User: What surface of phosphoribosyl-AMP cyclohydrolase does this nanobody cover?

Target: MSGLDPAIAARLKRNADGLVAAIAQQRGTGEVLMMAWMDDEALHRTLTTRRATYFSRSRQQYWVKGETSGHTQQVHDVRLDCDGDTILLVVDQQGAACHTGDRTCFDADALLPADS

Starting nanobody: EVQLVESGGGLVQPGGSLRLSCAASGFEIRYHQMSWVRQAPGKGLEWIGRIGARGILKYNPSLESLVTISRDNSKNTLYLQMNSLRAEDTATYYCARGAPGDGPSSDDAGLGVWGQGTTVTVSS

In silico complex, binder last:
């Protein structure tokens, strides 16, 4: 059993794998940095440490953003969306959020050109 | 300091059973993928299996009926139970922690930190 506050846990709508989506947003600018996945324990660690902590499905392990790279996400606000299946993290992002080196994971591949 | 220390190896007769332990320090195993790997004398590394941070197990299919991986998060210890041991199971057994990542990518999933190993000899 996770250490997550039961009142918070009761509001989560988890997918079939027990995960909720998590979106990281830059504090101040509103820039959307990345999306990843959390279970109850990842959310608990995020709330108690204020360091964004995610669960990797492919590696089957938790990871603290920037622990190896230094591109950390200090958490200032955590919100749950209206139907409970997505978490918003308002963070201070050090450096690039994407392992590709881009500021955001959405920078490289436009499917619709930005309007003018 | 991150360390993994295996123990419980030794001499065992064919058909016997043995439980190996892997004591972790400097990190909490409950947050990581943990694996067992073995190396028979003069041979390459053979992956035995792993336990994911959420308890999901995966085994080498050729060994699955002979081994059980478990952990005790409160003792920060990984275990390998081996049954019906044969001479061919003679090897050095290592535990290892999954390599760290800084994104959701699966491209370089491997093993990062290793223990020194414990030797199991199966002999009559």
């Amino acid at each position: 059993m996770s250490g997550l506050d039961p009142a918070i846990a009761a509001r989560l709508k988890r997918n079939a794998d027990g995960l909720v989506a998590a979106i990281a947003q830059q504090r101040g600018t509103g820039e959307v940095l990345m999306m990843a996945w959390m279970d109850d324990e990842a959310l608990h660690r995020t709330l108690t440490t204020r360091r964004a902590t995610y669960f990797s499905r492919s590696r089957q392990q938790y990871w603290v953003k920037g622990e190896t790279s230094g591109h950390t996400q200090q958490v200032h606000d955590v919100r749950l969306d209206c139907d409970g299946d997505t978490i918003l993290l308002v963070v201070d992002q050090q450096g690039a959020a994407c392992h590709t080196g881009d500021r955001t994971c959405f920078d490289a591949d436009a499917l619709l050109p930005a309007d003018s | 300091e991150v360390q993994l220390v295996e123990s419980g190896g030794g001499l065992v007769q064919p058909g016997g059973s043995l439980r190996l332990s892997c004591a972790a320090s400097g990190f909490e195993i409950r947050y990581h993928q943990m694996s067992w790997v073995r190396q028979a004398p003069g041979k390459g590394l053979e992956w035995i299996g792993r336990i994911g941070a959420r308890g999901i197990l995966k085994y080498n299919p050729s060994l699955e009926s002979l081994v059980t991986i478990s952990r005790d998060n409160s003792k920060n210890t990984l275990y390998l139970q081996m049954n019906s041991l044969r001479a061919e199971d003679t090897a050095t057994y290592y535990c290892a922690r999954g390599a760290p990542g800084d994104g959701p990518s699966s491209d370089d999933a491997g093993l990062g930190v290793w223990g020194q190993g414990t030797t199991v000899t199966v002999s009559s």

Expert: Mainly the target's strand Q60–W63 and the loop K65–S69, plus a charged patch at D39, E41 and R45. Every structure and binding outcome here is a prediction, not a measurement. Numbering runs sequentially along each chain. Each candidate makes swaps in the template, the best binder so far.

User: What does D102Y do?

Expert: D102 in CDR3 salt-bridges target K65 and hydrogen-bonds to G66 and S69. The swap is a large predicted loss. No reliable pose emerges; the loop probably prefers a small acid to a bulky ring.

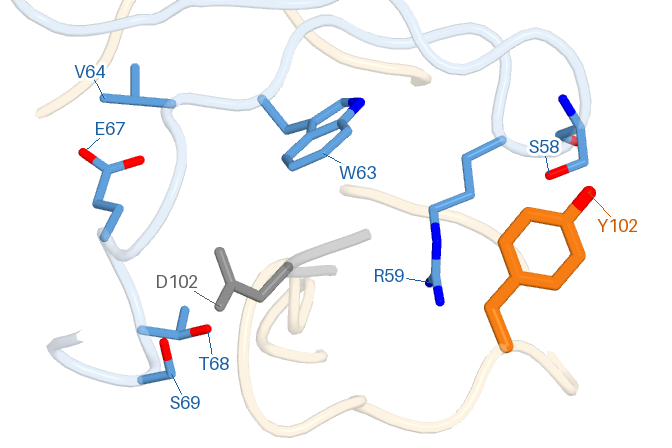
D102Y overlaid on the template's pose near target T68 and S69, with the old side chain gray, the new orange and the target blue. These views use one predicted model apiece and draw its polar contacts as dashes; the text goes by what most predictions agree on, which may be fewer bonds.

User: And Y31G/G98E?

Expert: Y31 in CDR1 hydrogen-bonds to target E41 and lies against R45 and Y62; binder G98 grazes target Q61. Predicted affinity is much lower, and the pose is uncertain. Losing the ring or crowding position 98 could be responsible.

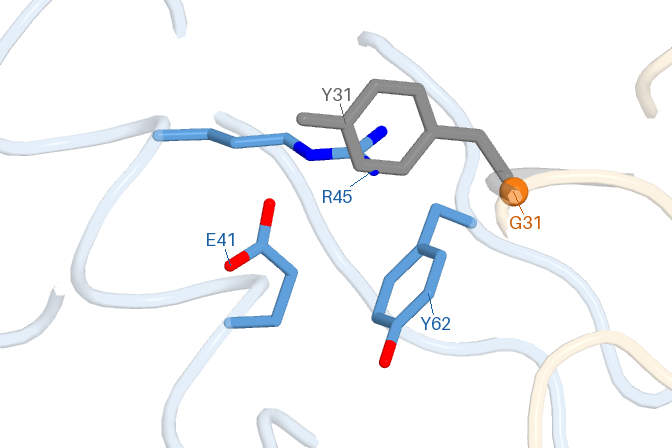
Y31G beside target E41, R45 and Y62.

User: What about D108Y?

Expert: D108 in CDR3 has no lasting target contact. The swap is computed to be favorable and enters the template. Tyrosine has no stable partner either, so contacts don't explain it.

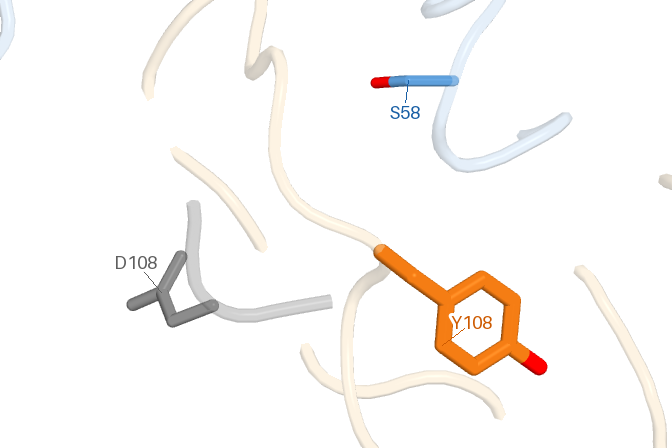
D108Y near target S58, with the old binder overlaid on the new pose.

User: H32F/P104N?

Expert: H32 in CDR1 brushes target Q60 and Q61; P104 in CDR3 rests on target W63. The pair is computed to be strongly unfavorable. No dependable pose results, so blame is hard to assign.

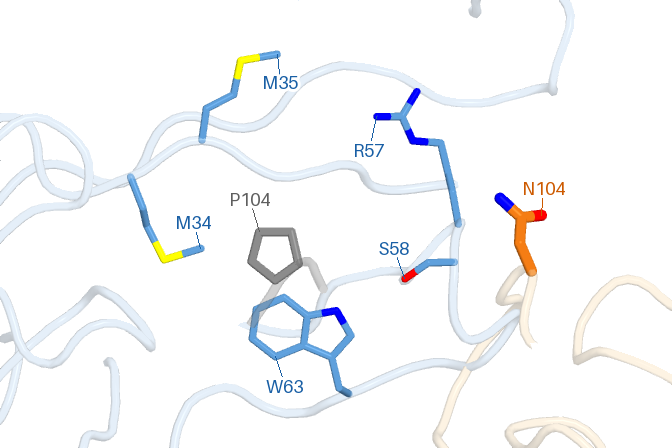
P104N overlaid on the template's pose near target W63.

User: How does G98D/S105G fare?

Expert: In CDR3, G98 skims target Q61, and S105 skims target S58 and R59. Predicted affinity is lower. G105's backbone bonds to target H99, but binder P104 leaves target W63, suggesting a costly loop shift.

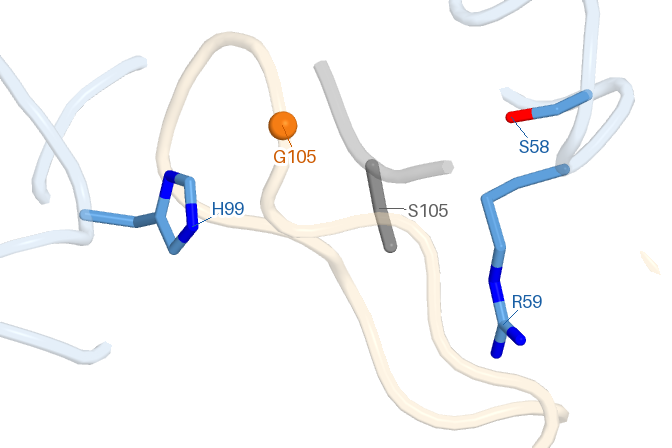
S105G with target S58, R59 and H99.

User: And G101F/P104N?

Expert: G101 in CDR3 lightly touches target R59, W63 and T68, while binder P104 leans on that tryptophan. This is a predicted gain, and both swaps join the template. F101 packs against target R59 and W63; N104 hydrogen-bonds to target K65, H71 and the A96 backbone. Added packing and polar bonds may both contribute.

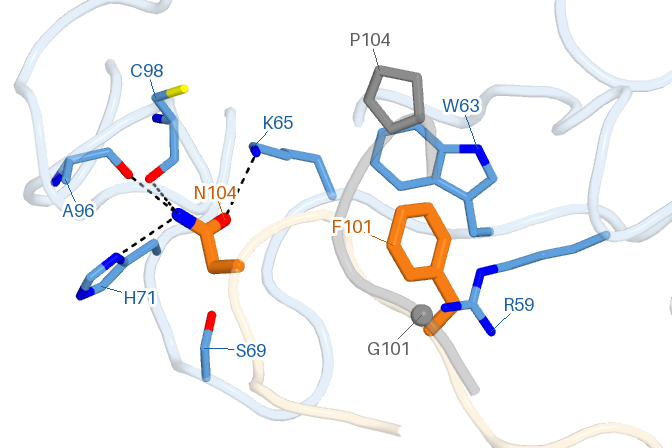
G101F/P104N with target R59, W63, K65 and H71, the old binder overlaid on the new pose.

User: What happens with F101Y/N104P?

Expert: F101 and N104 hold the contacts just described. Predicted affinity is much lower. Y101 keeps similar packing, while P104 turns to target M34, W63 and C105. Backbone bonds to target K65 and G66 disappear, so proline may reshape the loop, though its effect isn't isolated.

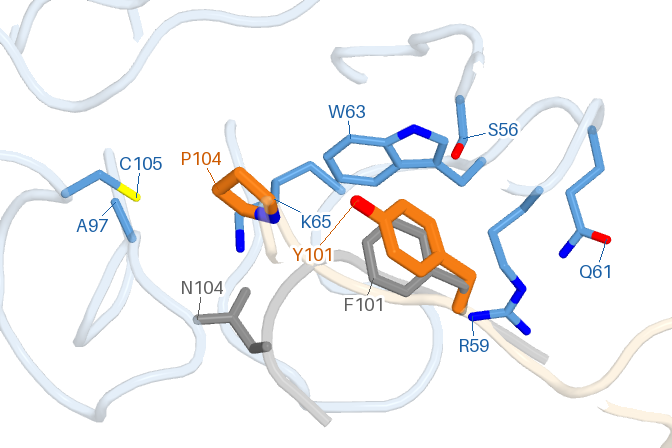
F101Y/N104P with target R59, W63 and C105, the old binder overlaid on the new pose.

User: R54I?

Expert: R54 in CDR2 salt-bridges target D39, bonds to the D17 backbone and contacts F55. The swap is computed to be unfavorable. Isoleucine meets target F55 and Y62, which apparently cannot replace arginine's polar interactions.

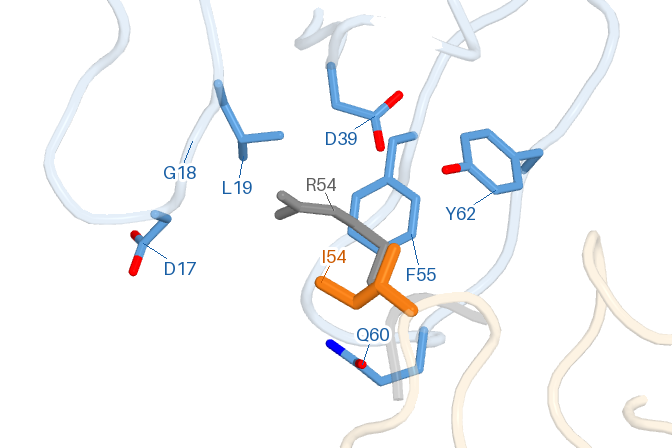
R54I among target D17, D39, F55 and Y62.

User: What about Y31W/G98T?

Expert: Y31 bonds to target E41, and G98 sits at the edge of target Q61. This candidate is a predicted loss. W31 still packs against target R45 and Y62 but loses E41. T98 bonds to target Q61 as binder A99 lets go of it. Either missing bond could matter.

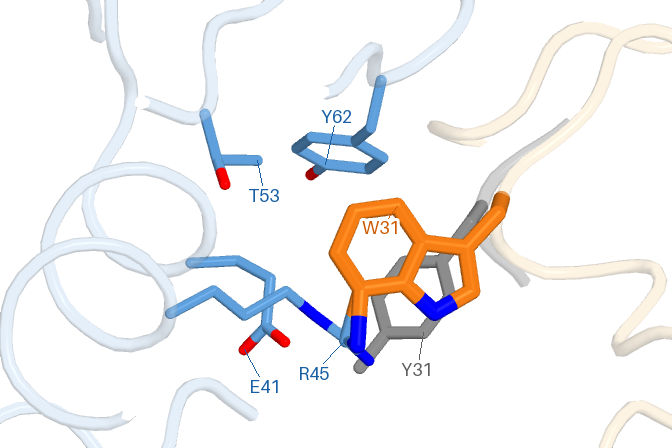
Y31W against target E41, R45 and Y62.

User: And R50Y/N104T?

Expert: R50 in CDR2 grazes target Q60; N104 bonds to target K65, H71 and A96. Predicted affinity is about the same, so the template stays. Y50 remains peripheral, and T104 nestles against target S69 and H71. Asparagine's bonds therefore seem replaceable.

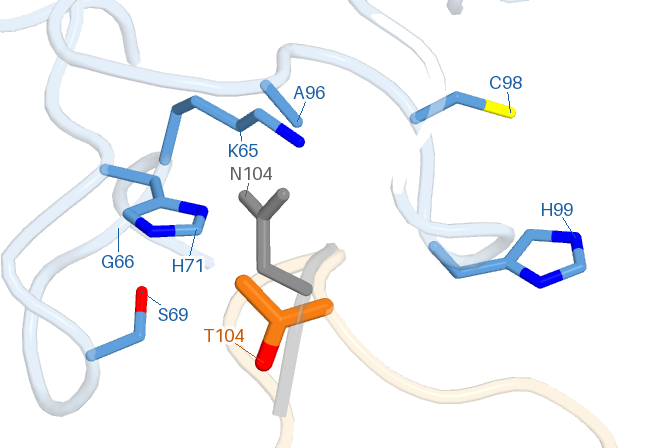
N104T near target K65, S69 and H71.

User: I56N?

Expert: I56 in CDR2 only just reaches target Q60. The swap is computed to be roughly neutral and isn't kept. Asparagine contacts that glutamine more fully, apparently to little effect.

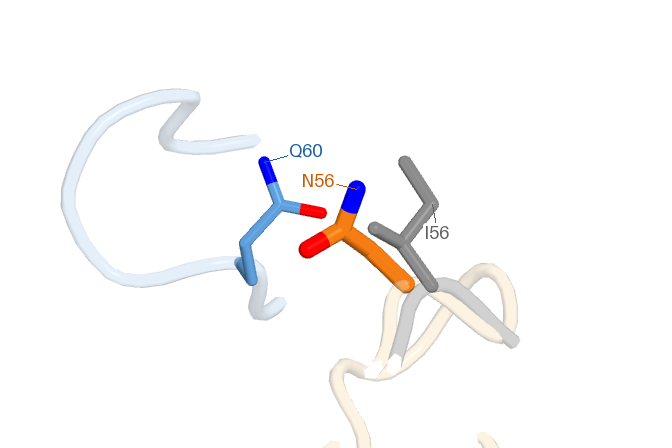
I56N beside target Q60.

User: How about R30K/F101G?

Expert: R30 in CDR1 salt-bridges target E41; F101 covers target R59 and W63. The predicted loss is large. K30 drops the bridge, G101 retains only glancing contact, and binder D102 loses bonds to target G66 and T68. Both swaps plausibly remove support.

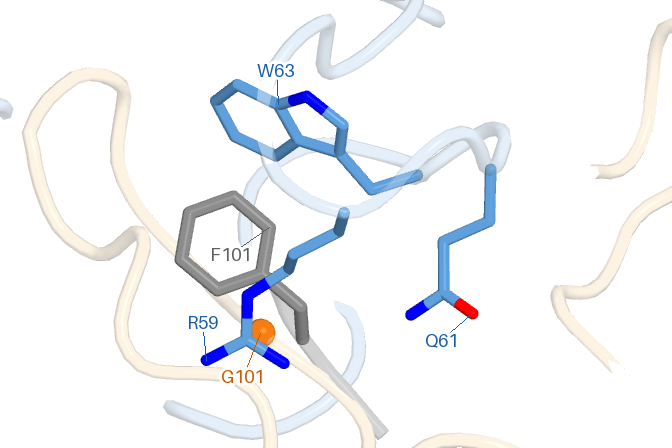
F101G with target R59, Q61 and W63.

User: G103D/D107Y?

Expert: In CDR3, G103's backbone bonds to target K65 and H99, and D107 brushes target R59. The pair is computed to be strongly unfavorable. D103 presses on target H99, Y107 stays marginal, and binder N104 loses its bonds to target K65 and H71. The turn may need glycine's small size or flexibility.

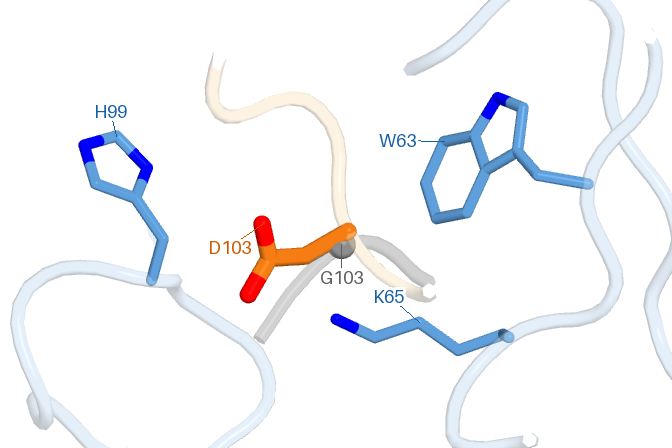
G103D near target W63, K65 and H99.

User: What does Y31L/G52T do?

Expert: Y31 engages target E41, R45 and Y62; G52 in CDR2 skims target Q60. Predicted affinity is lower. L31 keeps the latter two of tyrosine's partners, T52 packs against target Q60, and binder Q33 loses its bond to target R59. As with tryptophan, losing target E41 may contribute.

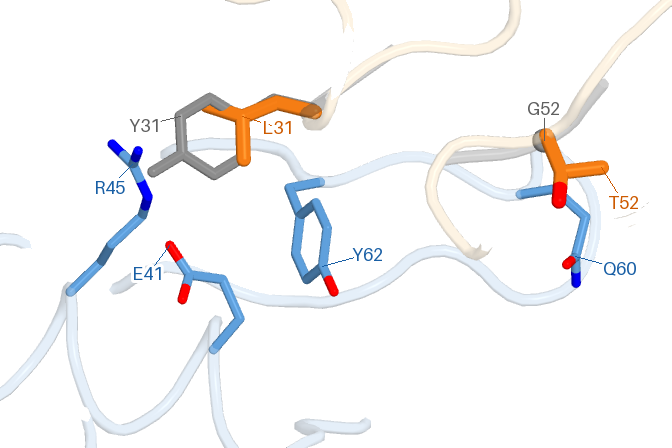
Y31L/G52T with target E41, R45, Q60 and Y62.

User: And D102V/N104L?

Expert: D102 hydrogen-bonds along target G66–S69, and N104 to target K65, H71 and A96. This is a large predicted loss, with no trustworthy pose. Hydrophobic side chains probably leave that polar surface unsatisfied.

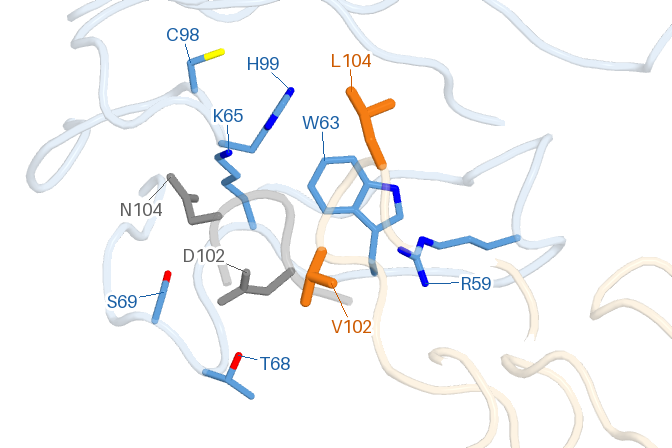
D102V/N104L overlaid on the template's pose near target K65, T68 and S69.

User: N104P/D107Y?

Expert: N104 bonds around target H71, while D107 lightly touches target R59. Predicted affinity is much lower. P104 moves against target M34 and C105, and Y107 grazes target S58. Backbone bonds to target K65 and G66 vanish again, suggesting that proline distorts this loop.

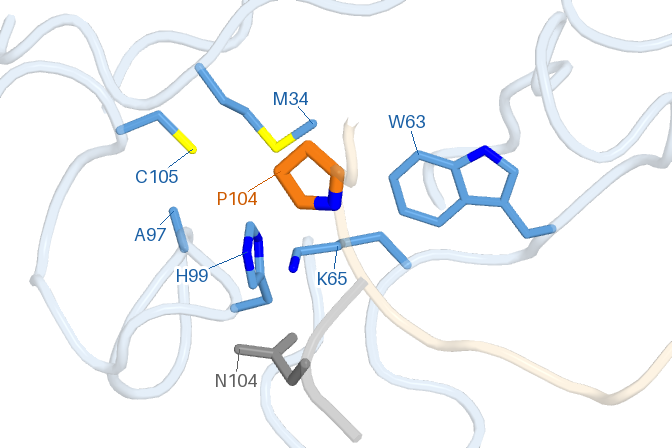
N104P near target M34, H99 and C105, the old binder overlaid on the new pose.

User: What about H32F/S105G?

Expert: H32 brushes target Q60 and Q61; S105 skims target T68 and S69. The pair is computed to be favorable and is carried forward. F32 touches just as lightly and G105 has no lasting contact, but the backbones of binder Q33 and Y108 gain bonds to target Q61 and R59, respectively. The benefit may come indirectly, through loop shape.

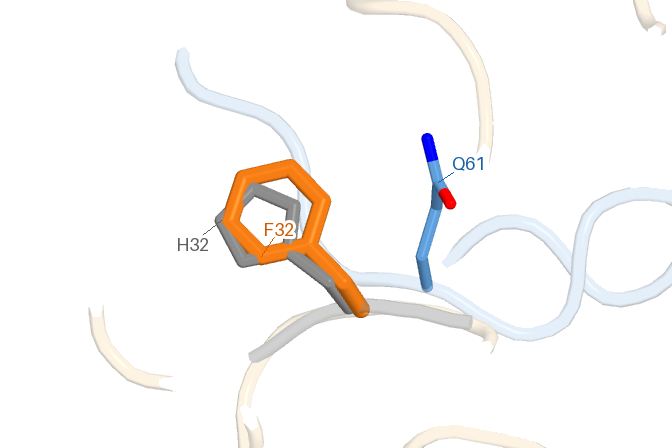
H32F beside target Q61.

User: Which design comes out best, and what does this target want?

Expert: The best carries H32F/G101F/P104N/S105G/D108Y, a large predicted gain over the start, with a confidently modelled interface.

Final nanobody: EVQLVESGGGLVQPGGSLRLSCAASGFEIRYFQMSWVRQAPGKGLEWIGRIGARGILKYNPSLESLVTISRDNSKNTLYLQMNSLRAEDTATYYCARGAPFDGNGSDYAGLGVWGQGTTVTVSS

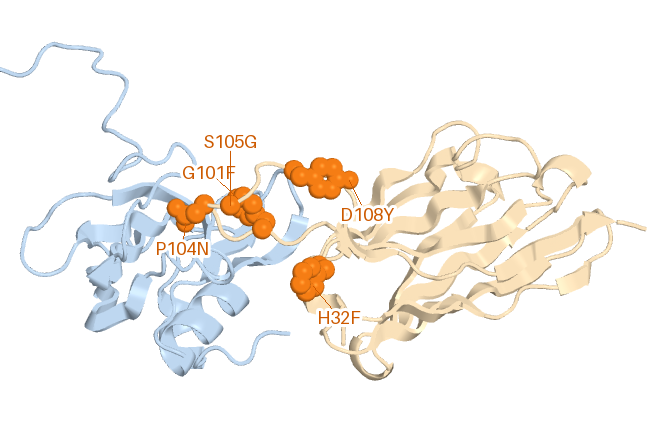
The final complex, with the target pale blue, the binder pale orange and the changed side chains as orange spheres.

The predictions favor tyrosine at binder position 31, combining packing with a bond to target E41, and arginines at 54 and probably 30, facing target D39 and E41. In CDR3, they favor phenylalanine at 101 against target R59 and W63, aspartate at 102 for the target's G66–S69 loop, glycine at 103, and a small polar residue, asparagine or threonine, at 104.

They argue against bulky or hydrophobic replacements for binder D102, a side chain at 103, and restoring proline at 104 in the remodelled loop. Context matters too: H32F, P104N and S105G each appear in a predicted loss, yet all belong to the best design.